User: How can a nanobody grip a surface where acidic, basic and greasy side chains lie close together? The target is HypA, a hydrogenase maturation factor from a Calditrichota bacterium.

Target sequence: MHEMSIAMNILDIVERTAQVNGAAAVKDIFIDVGALAGVMIPSLEFGLEVAKRNTRARLAAIHIREIEGRGRCPTCGGTFPMGFYIEPCPQCEDSYLSMTSGNELRVREIEVEKN

Starting nanobody: QVQLQESGGGLVAAGGSLRLSCAASGNVSSINVMGWYRQAPGKERELVASITSGGSTNYADSVKGRFTISRDNAKNTVYLAMASLKPEDTAVYYCAANDGPTPGGGRIIFIGPDYWGQGTQVTVSS

Co-folded model of the target and the binder:
């Protein structure tokens, strides 16, 4: 399952980060997911709830921020909402948007217990 | 859009002190965490210290007891007081910040900050 593999990788990052920083427990995990990242957020949430068991993050709250897809036209320089990987510029008939946001898939930060 | 501007870097002898500053400007009302990373040549960028708007701090083990992070919320400015500097502290130091509400109560550890400064060089000679 694509989302389950992503969830396991996220928890590997969280566990390593908590270990290096001497944290016994993770309270919160903050994640950015781009609208164009090819990730179904409900499936990722389920995968994260499974993957965090038996880790320092077993009780952590999961916070996902969805990042809007946006692109810039190389011809006119304008920026526009972008709903697809291949999307024409709405002002330029022969030009295609170059994605500037929406492909994010990352752990932004964690909150850990004091000590 | 938030801009971060570092200052205070330079050359200092081992055992010496420096104080870095980072001023945030632009849409700063939503910034909940500010902090410092550093990157030595040939190494990955690493978290040095962070501080929340409520004053909770976090430090890398390598700098505990020598570095102090502080924050002036009215000026949207974060400071890193560096003492007992060692040659291994030589790096480019980057200011970093995240948006959003502070959850409260705990230490925040950056992994991928929303905003970065341009960096300031700190060089510690032996």
């Amino acid at each position: 399952m694509h989302e389950m593999s992503i969830a396991m990788n996220i928890l590997d990052i969280v566990e390593r980060t908590a270990q290096v920083n001497g944290a016994a427990a993770v309270k919160d995990i903050f994640i950015d997911v781009g609208a164009l990242a090819g990730v179904m957020i409900p499936s990722l949430e389920f995968g994260l709830e499974v993957a965090k068991r038996n880790t320092r993050a077993r009780l952590a709250a999961i916070h996902i921020r969805e990042i809007e897809g946006r692109g810039r036209c190389p011809t006119c320089g304008g920026t526009f909402p972008m709903g697809f990987y291949i999307e024409p510029c709405p002002q330029c008939e022969d030009s295609y948007l170059s994605m500037t946001s929406g492909n994010e898939l990352r752990v932004r930060e964690i909150e850990v217990e004091k000590n | 859009q938030v801009q971060l501007q570092e200052s205070g870097g330079g050359l200092v002898a081992a055992g010496g002190s420096l104080r870095l500053s980072c001023a945030a400007s632009g849409n700063v009302s939503s910034i909940n965490v500010m902090g410092w990373y550093r990157q030595a040549p040939g190494k990955e960028r690493e978290l040095v210290a962070s501080i929340t708007s409520g004053g909770s701090t976090n430090y890398a083990d390598s700098v505990k007891g020598r570095f102090t992070i502080s924050r002036d919320n009215a000026k949207n400015t974060v400071y890193l007081a560096m003492a007992s500097l060692k040659p291994e502290d030589t790096a480019v130091y980057y200011c970093a910040a995240n948006d959003g509400p502070t959850p409260g109560g705990g230490r925040i550890i950056f992994i991928g900050p929303d905003y970065w400064g341009q960096g300031t060089q700190v060089t510690v000679s032996s």

Reply: It must bury the greasy groups while leaving polar ones with partners or water. All structures and outcomes here are computed, and none is measured. Numbering runs sequentially along each chain, without an antibody scheme.

User: The starting binder has no reliable pose, so no contacts can be assigned. Is N58Y/G112N, in its CDR2 and CDR3, favourable or unfavourable for binding?

Reply: Favourable, as predicted, and this becomes the incumbent, the design to beat. Binder Y58 hydrogen-bonds to target N21. Binder N112 rests against target R106 and bonds to the backbone of V107 and R108. Either edit, or both, may anchor the pose.

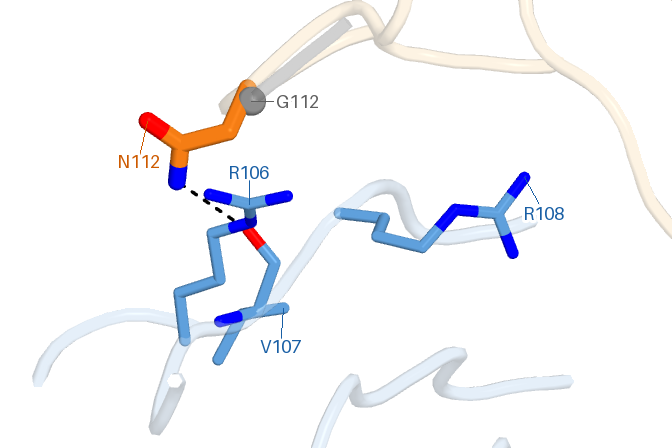
G112N beside target R106, V107 and R108, with the old side chain gray, the new one orange and target residues blue. Throughout, dashed lines are the polar contacts of just the one model drawn; the text counts only contacts that most of the models share.

User: Binder P103, in CDR3, leans on target E111. How does binding shift, if at all, with P103G?

Reply: Predicted binding shifts upward, so the edit stays. The G103 backbone bonds to target E111, while binder G105 loses its bond there. Glycine's flexibility and free backbone NH probably help the loop fit.

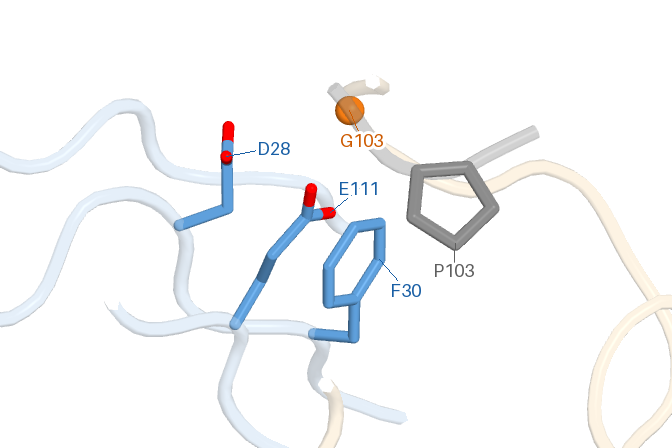
P103G with target D28, F30 and E111.

User: Binder I111, in CDR3, touches target I13, T17, V107 and E109, and pairs backbones with R108. Will I111L engage the target more strongly?

Reply: No, less strongly in the prediction. Leucine keeps the pairing and reaches target I110, but loses I13. Isoleucine's shape probably fits better between helix and strand.

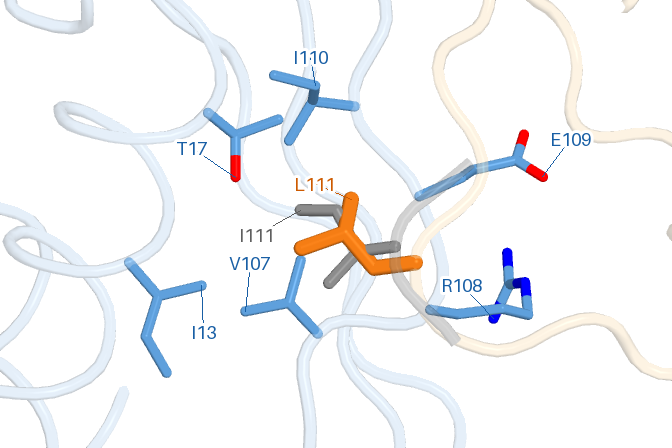
I111L with target I13, T17, V107 and I110.

User: Binder R107, in CDR3, pairs backbones with target V112, touches V112 and K114, and bonds to E113 and N115. Does R107P impair binding?

Reply: No, it improves modelled binding and is kept. Proline retains the target V112 and K114 contacts but drops the other two. Binder G105 regains target E111, while binder G104 loses target K27. Stiffening the loop may outweigh the lost bonds.

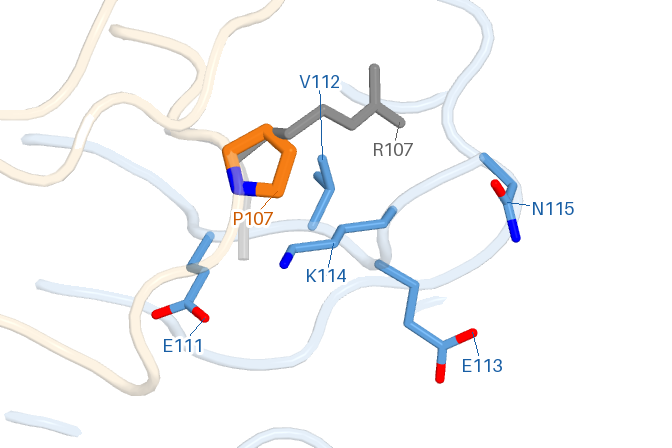
R107P with target V112, E113, K114 and N115.

User: Binder T102, in CDR3, only grazes target F30. With T102G, would this become a poorer binder?

Reply: No, it is predicted to be about as good, and the incumbent stands. Glycine also grazes F30, so the threonine side chain seems to add little.

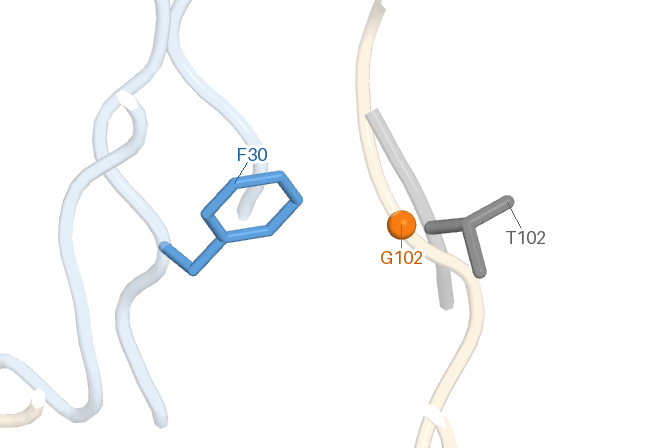
T102G beside target F30.

User: The backbone of binder G106, in CDR3, bonds to target E111. Is G106R favourable or unfavourable?

Reply: Unfavourable for predicted binding. Arginine keeps that bond and presses against target K27, E111 and V112, while binder N98 gains contact with target E109. A side chain may crowd this turn, and this one also puts positive charge near K27.

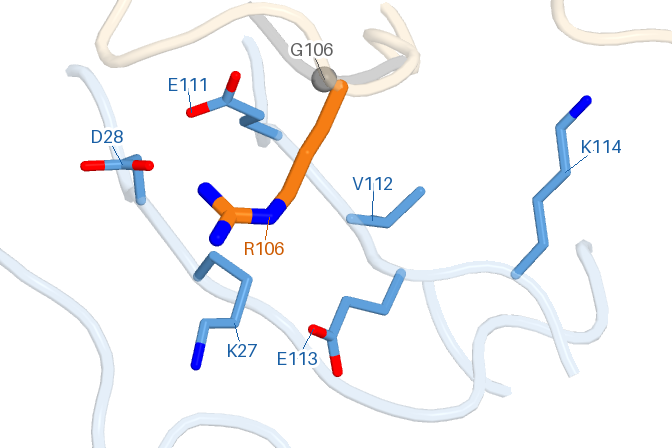
G106R with target K27, E111 and V112.

User: Binder N98, in CDR3, lies against target R108 and hydrogen-bonds to E109. How does binding shift with N98F?

Reply: Sharply downward, by the prediction. Phenylalanine touches both residues but cannot make the bond, and a new backbone bond from binder D99 to target R65 does not compensate. This charged spot probably suits a small, neutral hydrogen-bond donor.

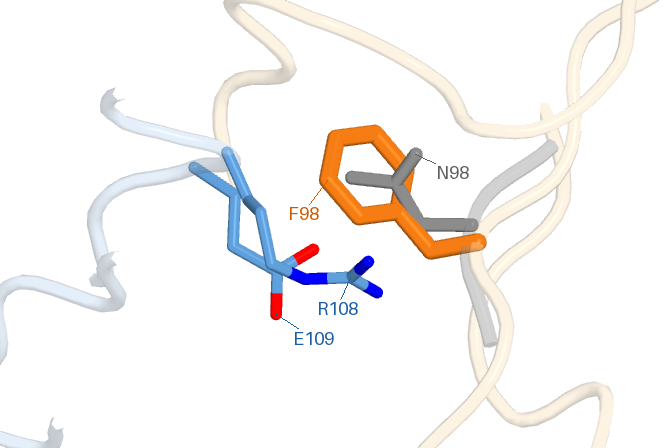
N98F with target R108 and E109.

User: Binder N32, in CDR1, has no lasting contact, and T102 brushes target F30. Will N32H/T102G engage the target more strongly?

Reply: Yes, it is expected to, and both edits carry forward. Binder H32 bonds to target E109, and G102 still brushes F30. The bond from binder G105 to target E111 goes, as does a salt bridge from binder D114 to target R106. Since T102G alone looks neutral, histidine's new bond is the likely source of the gain.

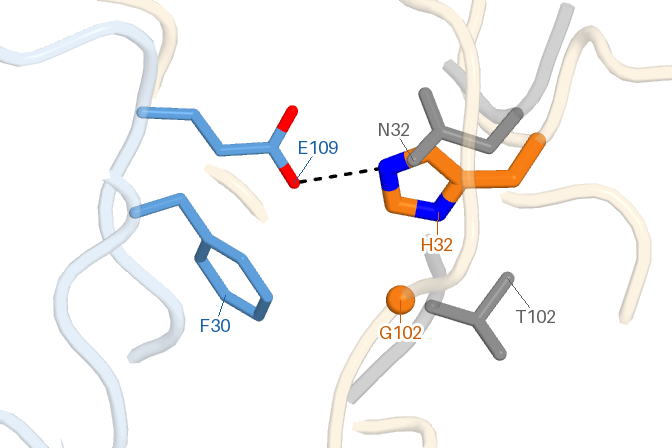
N32H/T102G with target F30 and E109.

User: Binder H32 bonds to target E109, while binder I111 sits against target I13, T17 and V107. Does H32R/I111E impair binding?

Reply: Yes, predicted binding is severely impaired. Binder R32 finds no lasting partner. Binder E111 bonds to target T17 but brings charge against greasy I13 and V107. Either change could be costly, despite a new salt bridge from binder D99 to target R65.

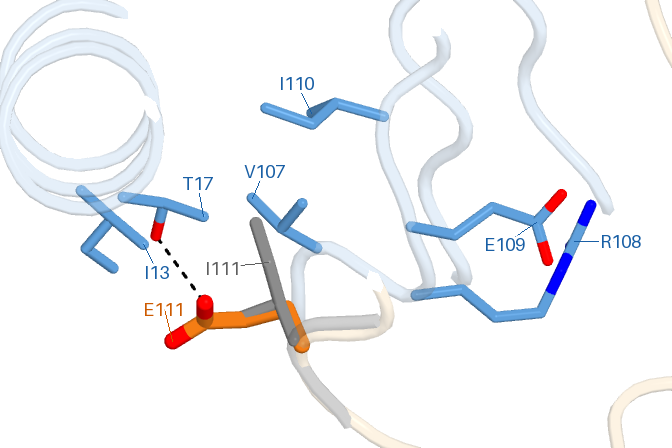
I111E with target I13, T17 and V107.

User: Binder D99, in CDR3, skims target R65 and R108, and binder I111 occupies that same greasy patch. Would D99W/I111R make a poorer binder?

Reply: Yes, a far poorer one in the prediction. No dependable pose remains, so contacts cannot explain it. Arginine plausibly suits the patch badly, but tryptophan may share the blame.

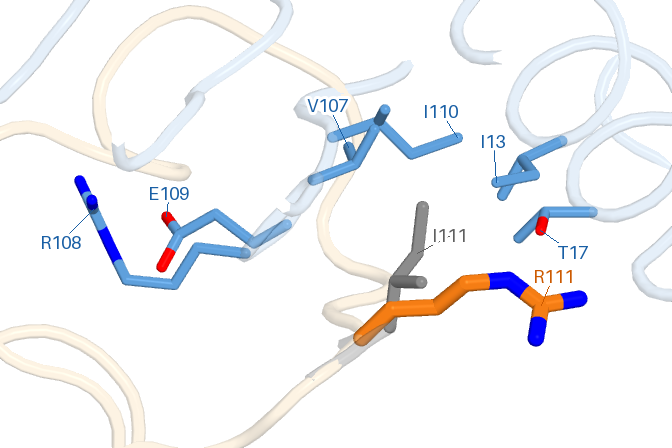
I111R, laid onto the earlier design's pose, with target I13, T17 and V107.

User: Binder Y58 rests on target N21, bonding to its side chain and backbone, and binder G102 grazes target F30. Is Y58Q/G102N favourable or unfavourable?

Reply: It is computed to be unfavourable. Binder Q58 only skims target N21, V112 and K114, while N102 still grazes F30. Binder G105 and I109 pick up target E111 and T17, respectively. Losing tyrosine's hold is the likelier cause, though the edits are not separated.

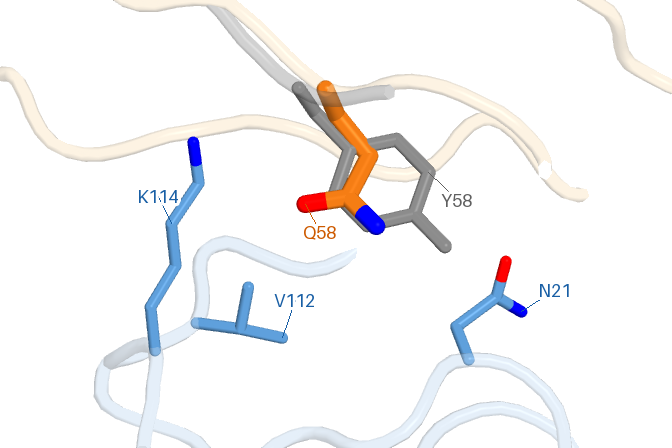
Y58Q with target N21, V112 and K114.

User: Binder Y58 holds target N21, and the binder's G106 backbone holds target E111. How does binding shift with Y58Q/G106W?

Reply: Modelled binding falls. Glutamine again scarcely reaches N21. Tryptophan spreads over target K27, E111, V112 and E113, but the backbone bond goes, and binder P107 loses its packing against target V112 and K114. Bulk may displace the loop, although either edit could account for the drop.

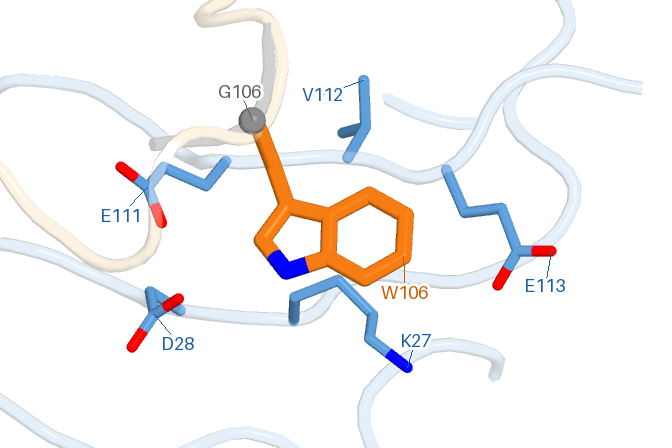
G106W with target K27, E111, V112 and E113.

User: Binder N98 bonds to target E109, and binder G106 to target E111. Will N98D/G106N engage the target more strongly?

Reply: No, weaker binding is predicted. Binder D98 loses the bond and sets negative charge beside E109. Binder N106 bonds to E111 and touches target K27. Repulsion, crowding of the turn or both may be responsible.

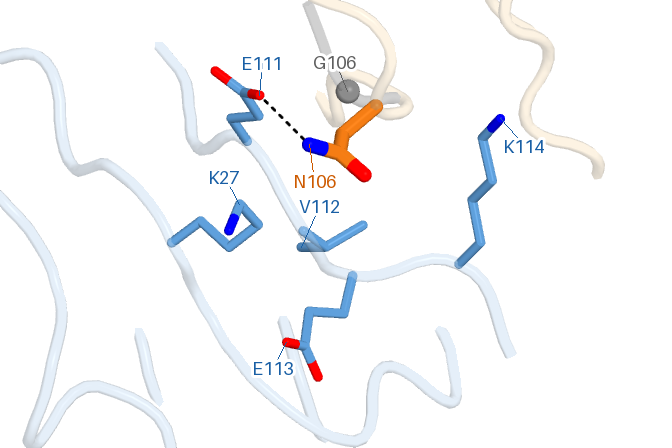
G106N with target K27 and E111.

User: Binder G104, in CDR3, bonds through its backbone to target E111. Does G104N impair binding?

Reply: No, predicted binding is left intact, and the incumbent remains. Asparagine keeps that bond and adds one to target D28, which may be worth little if water competes for it.

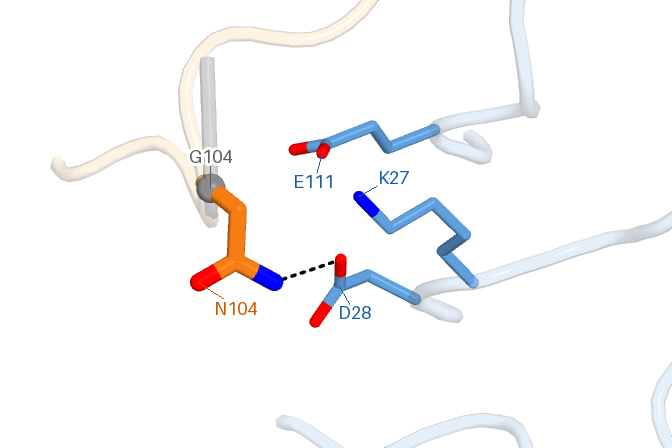
G104N with target D28 and E111.

User: Binder Y58 grips target N21, while binder N112 touches target R106 and bonds to the V107 and R108 backbone. Would Y58Q/N112Q make a poorer binder?

Reply: Yes, a poorer one as modelled. Binder Q58 keeps only the bond to N21's backbone. Binder Q112 still pairs with R108 and gains a backbone bond to R106, but loses V107. Binder D114 regains its salt bridge to target R106. Glutamine may be too long at 112, but Y58Q could explain the loss alone.

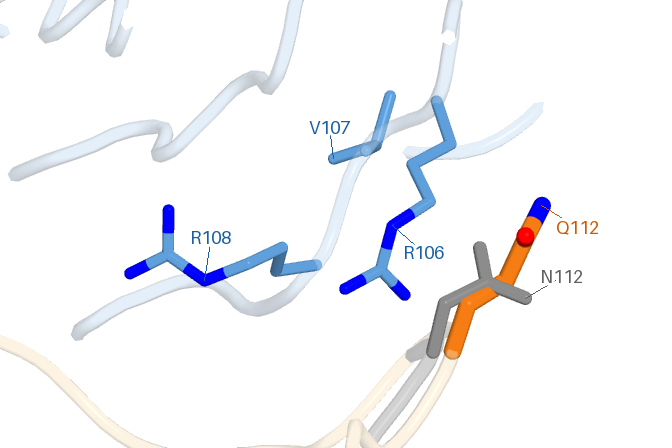
N112Q with target R106, V107 and R108.

User: Binder N98 touches target R108 and bonds to E109, and binder G103 now just skims target D28, F30 and E111. Is N98R/G103E favourable or unfavourable?

Reply: Strongly unfavourable in the prediction. Binder R98 forms a salt bridge with E109 but sits near positive R108, and binder H32 loses its E109 bond. Binder E103 lies against F30. Arginine may disrupt the polar network, while glutamate may resent the nearby acids; their shares are unknown.

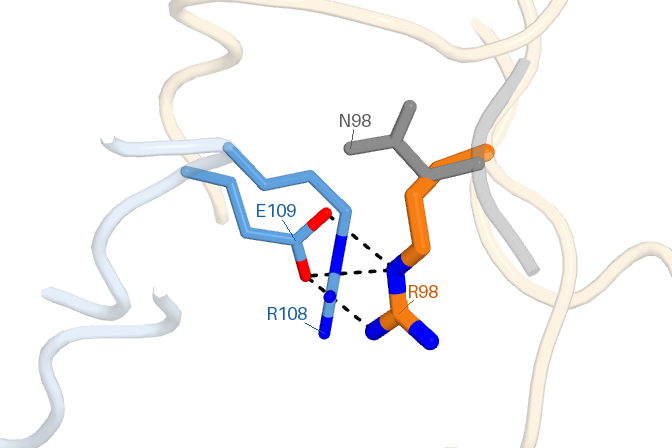
N98R with target R108 and E109.

User: Which design is best overall?

Reply: The one carrying N32H/N58Y/T102G/P103G/R107P/G112N. It has a confident modelled interface and is predicted to bind far better than the start.

Final sequence: QVQLQESGGGLVAAGGSLRLSCAASGNVSSIHVMGWYRQAPGKERELVASITSGGSTYYADSVKGRFTISRDNAKNTVYLAMASLKPEDTAVYYCAANDGPGGGGGPIIFINPDYWGQGTQVTVSS

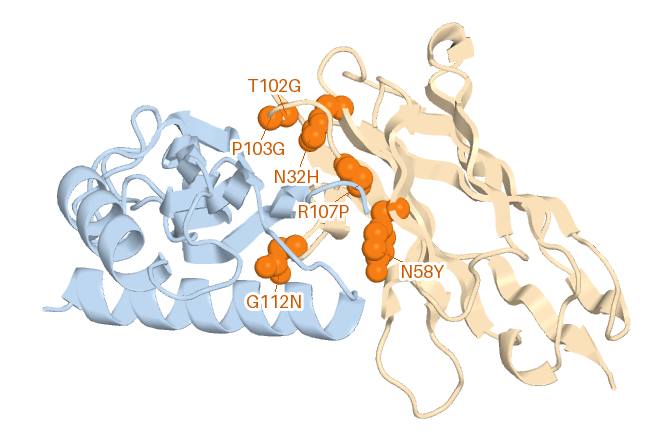
The whole final complex, with the target pale blue, the binder pale orange and side chains that differ from the start as orange spheres.

User: What does this target want from a binder?

Reply: The predictions favour a CDR3 that runs along the target's strand, with binder P107, I109, I111 and N112 pairing backbones with target V112, I110 and R108. They favour isoleucine at binder 111, against target I13, T17 and V107, and proline at 107. Glycine suits 103 and 106, in the loop around target E111, while 102 and 104 tolerate the small changes tried.

They also favour compact hydrogen-bonding side chains, binder H32 and N98, at target E109. Binder Y58 at target N21 and N112 at the strand look worth keeping, though neither is tested alone.

Avoid leucine at binder 111, an aromatic ring at 98 and arginine at 106. Paired edits also caution against charge at 98 or 111, other side chains at 106 and glutamine at 58. Extra contacts alone do not ensure better predicted binding.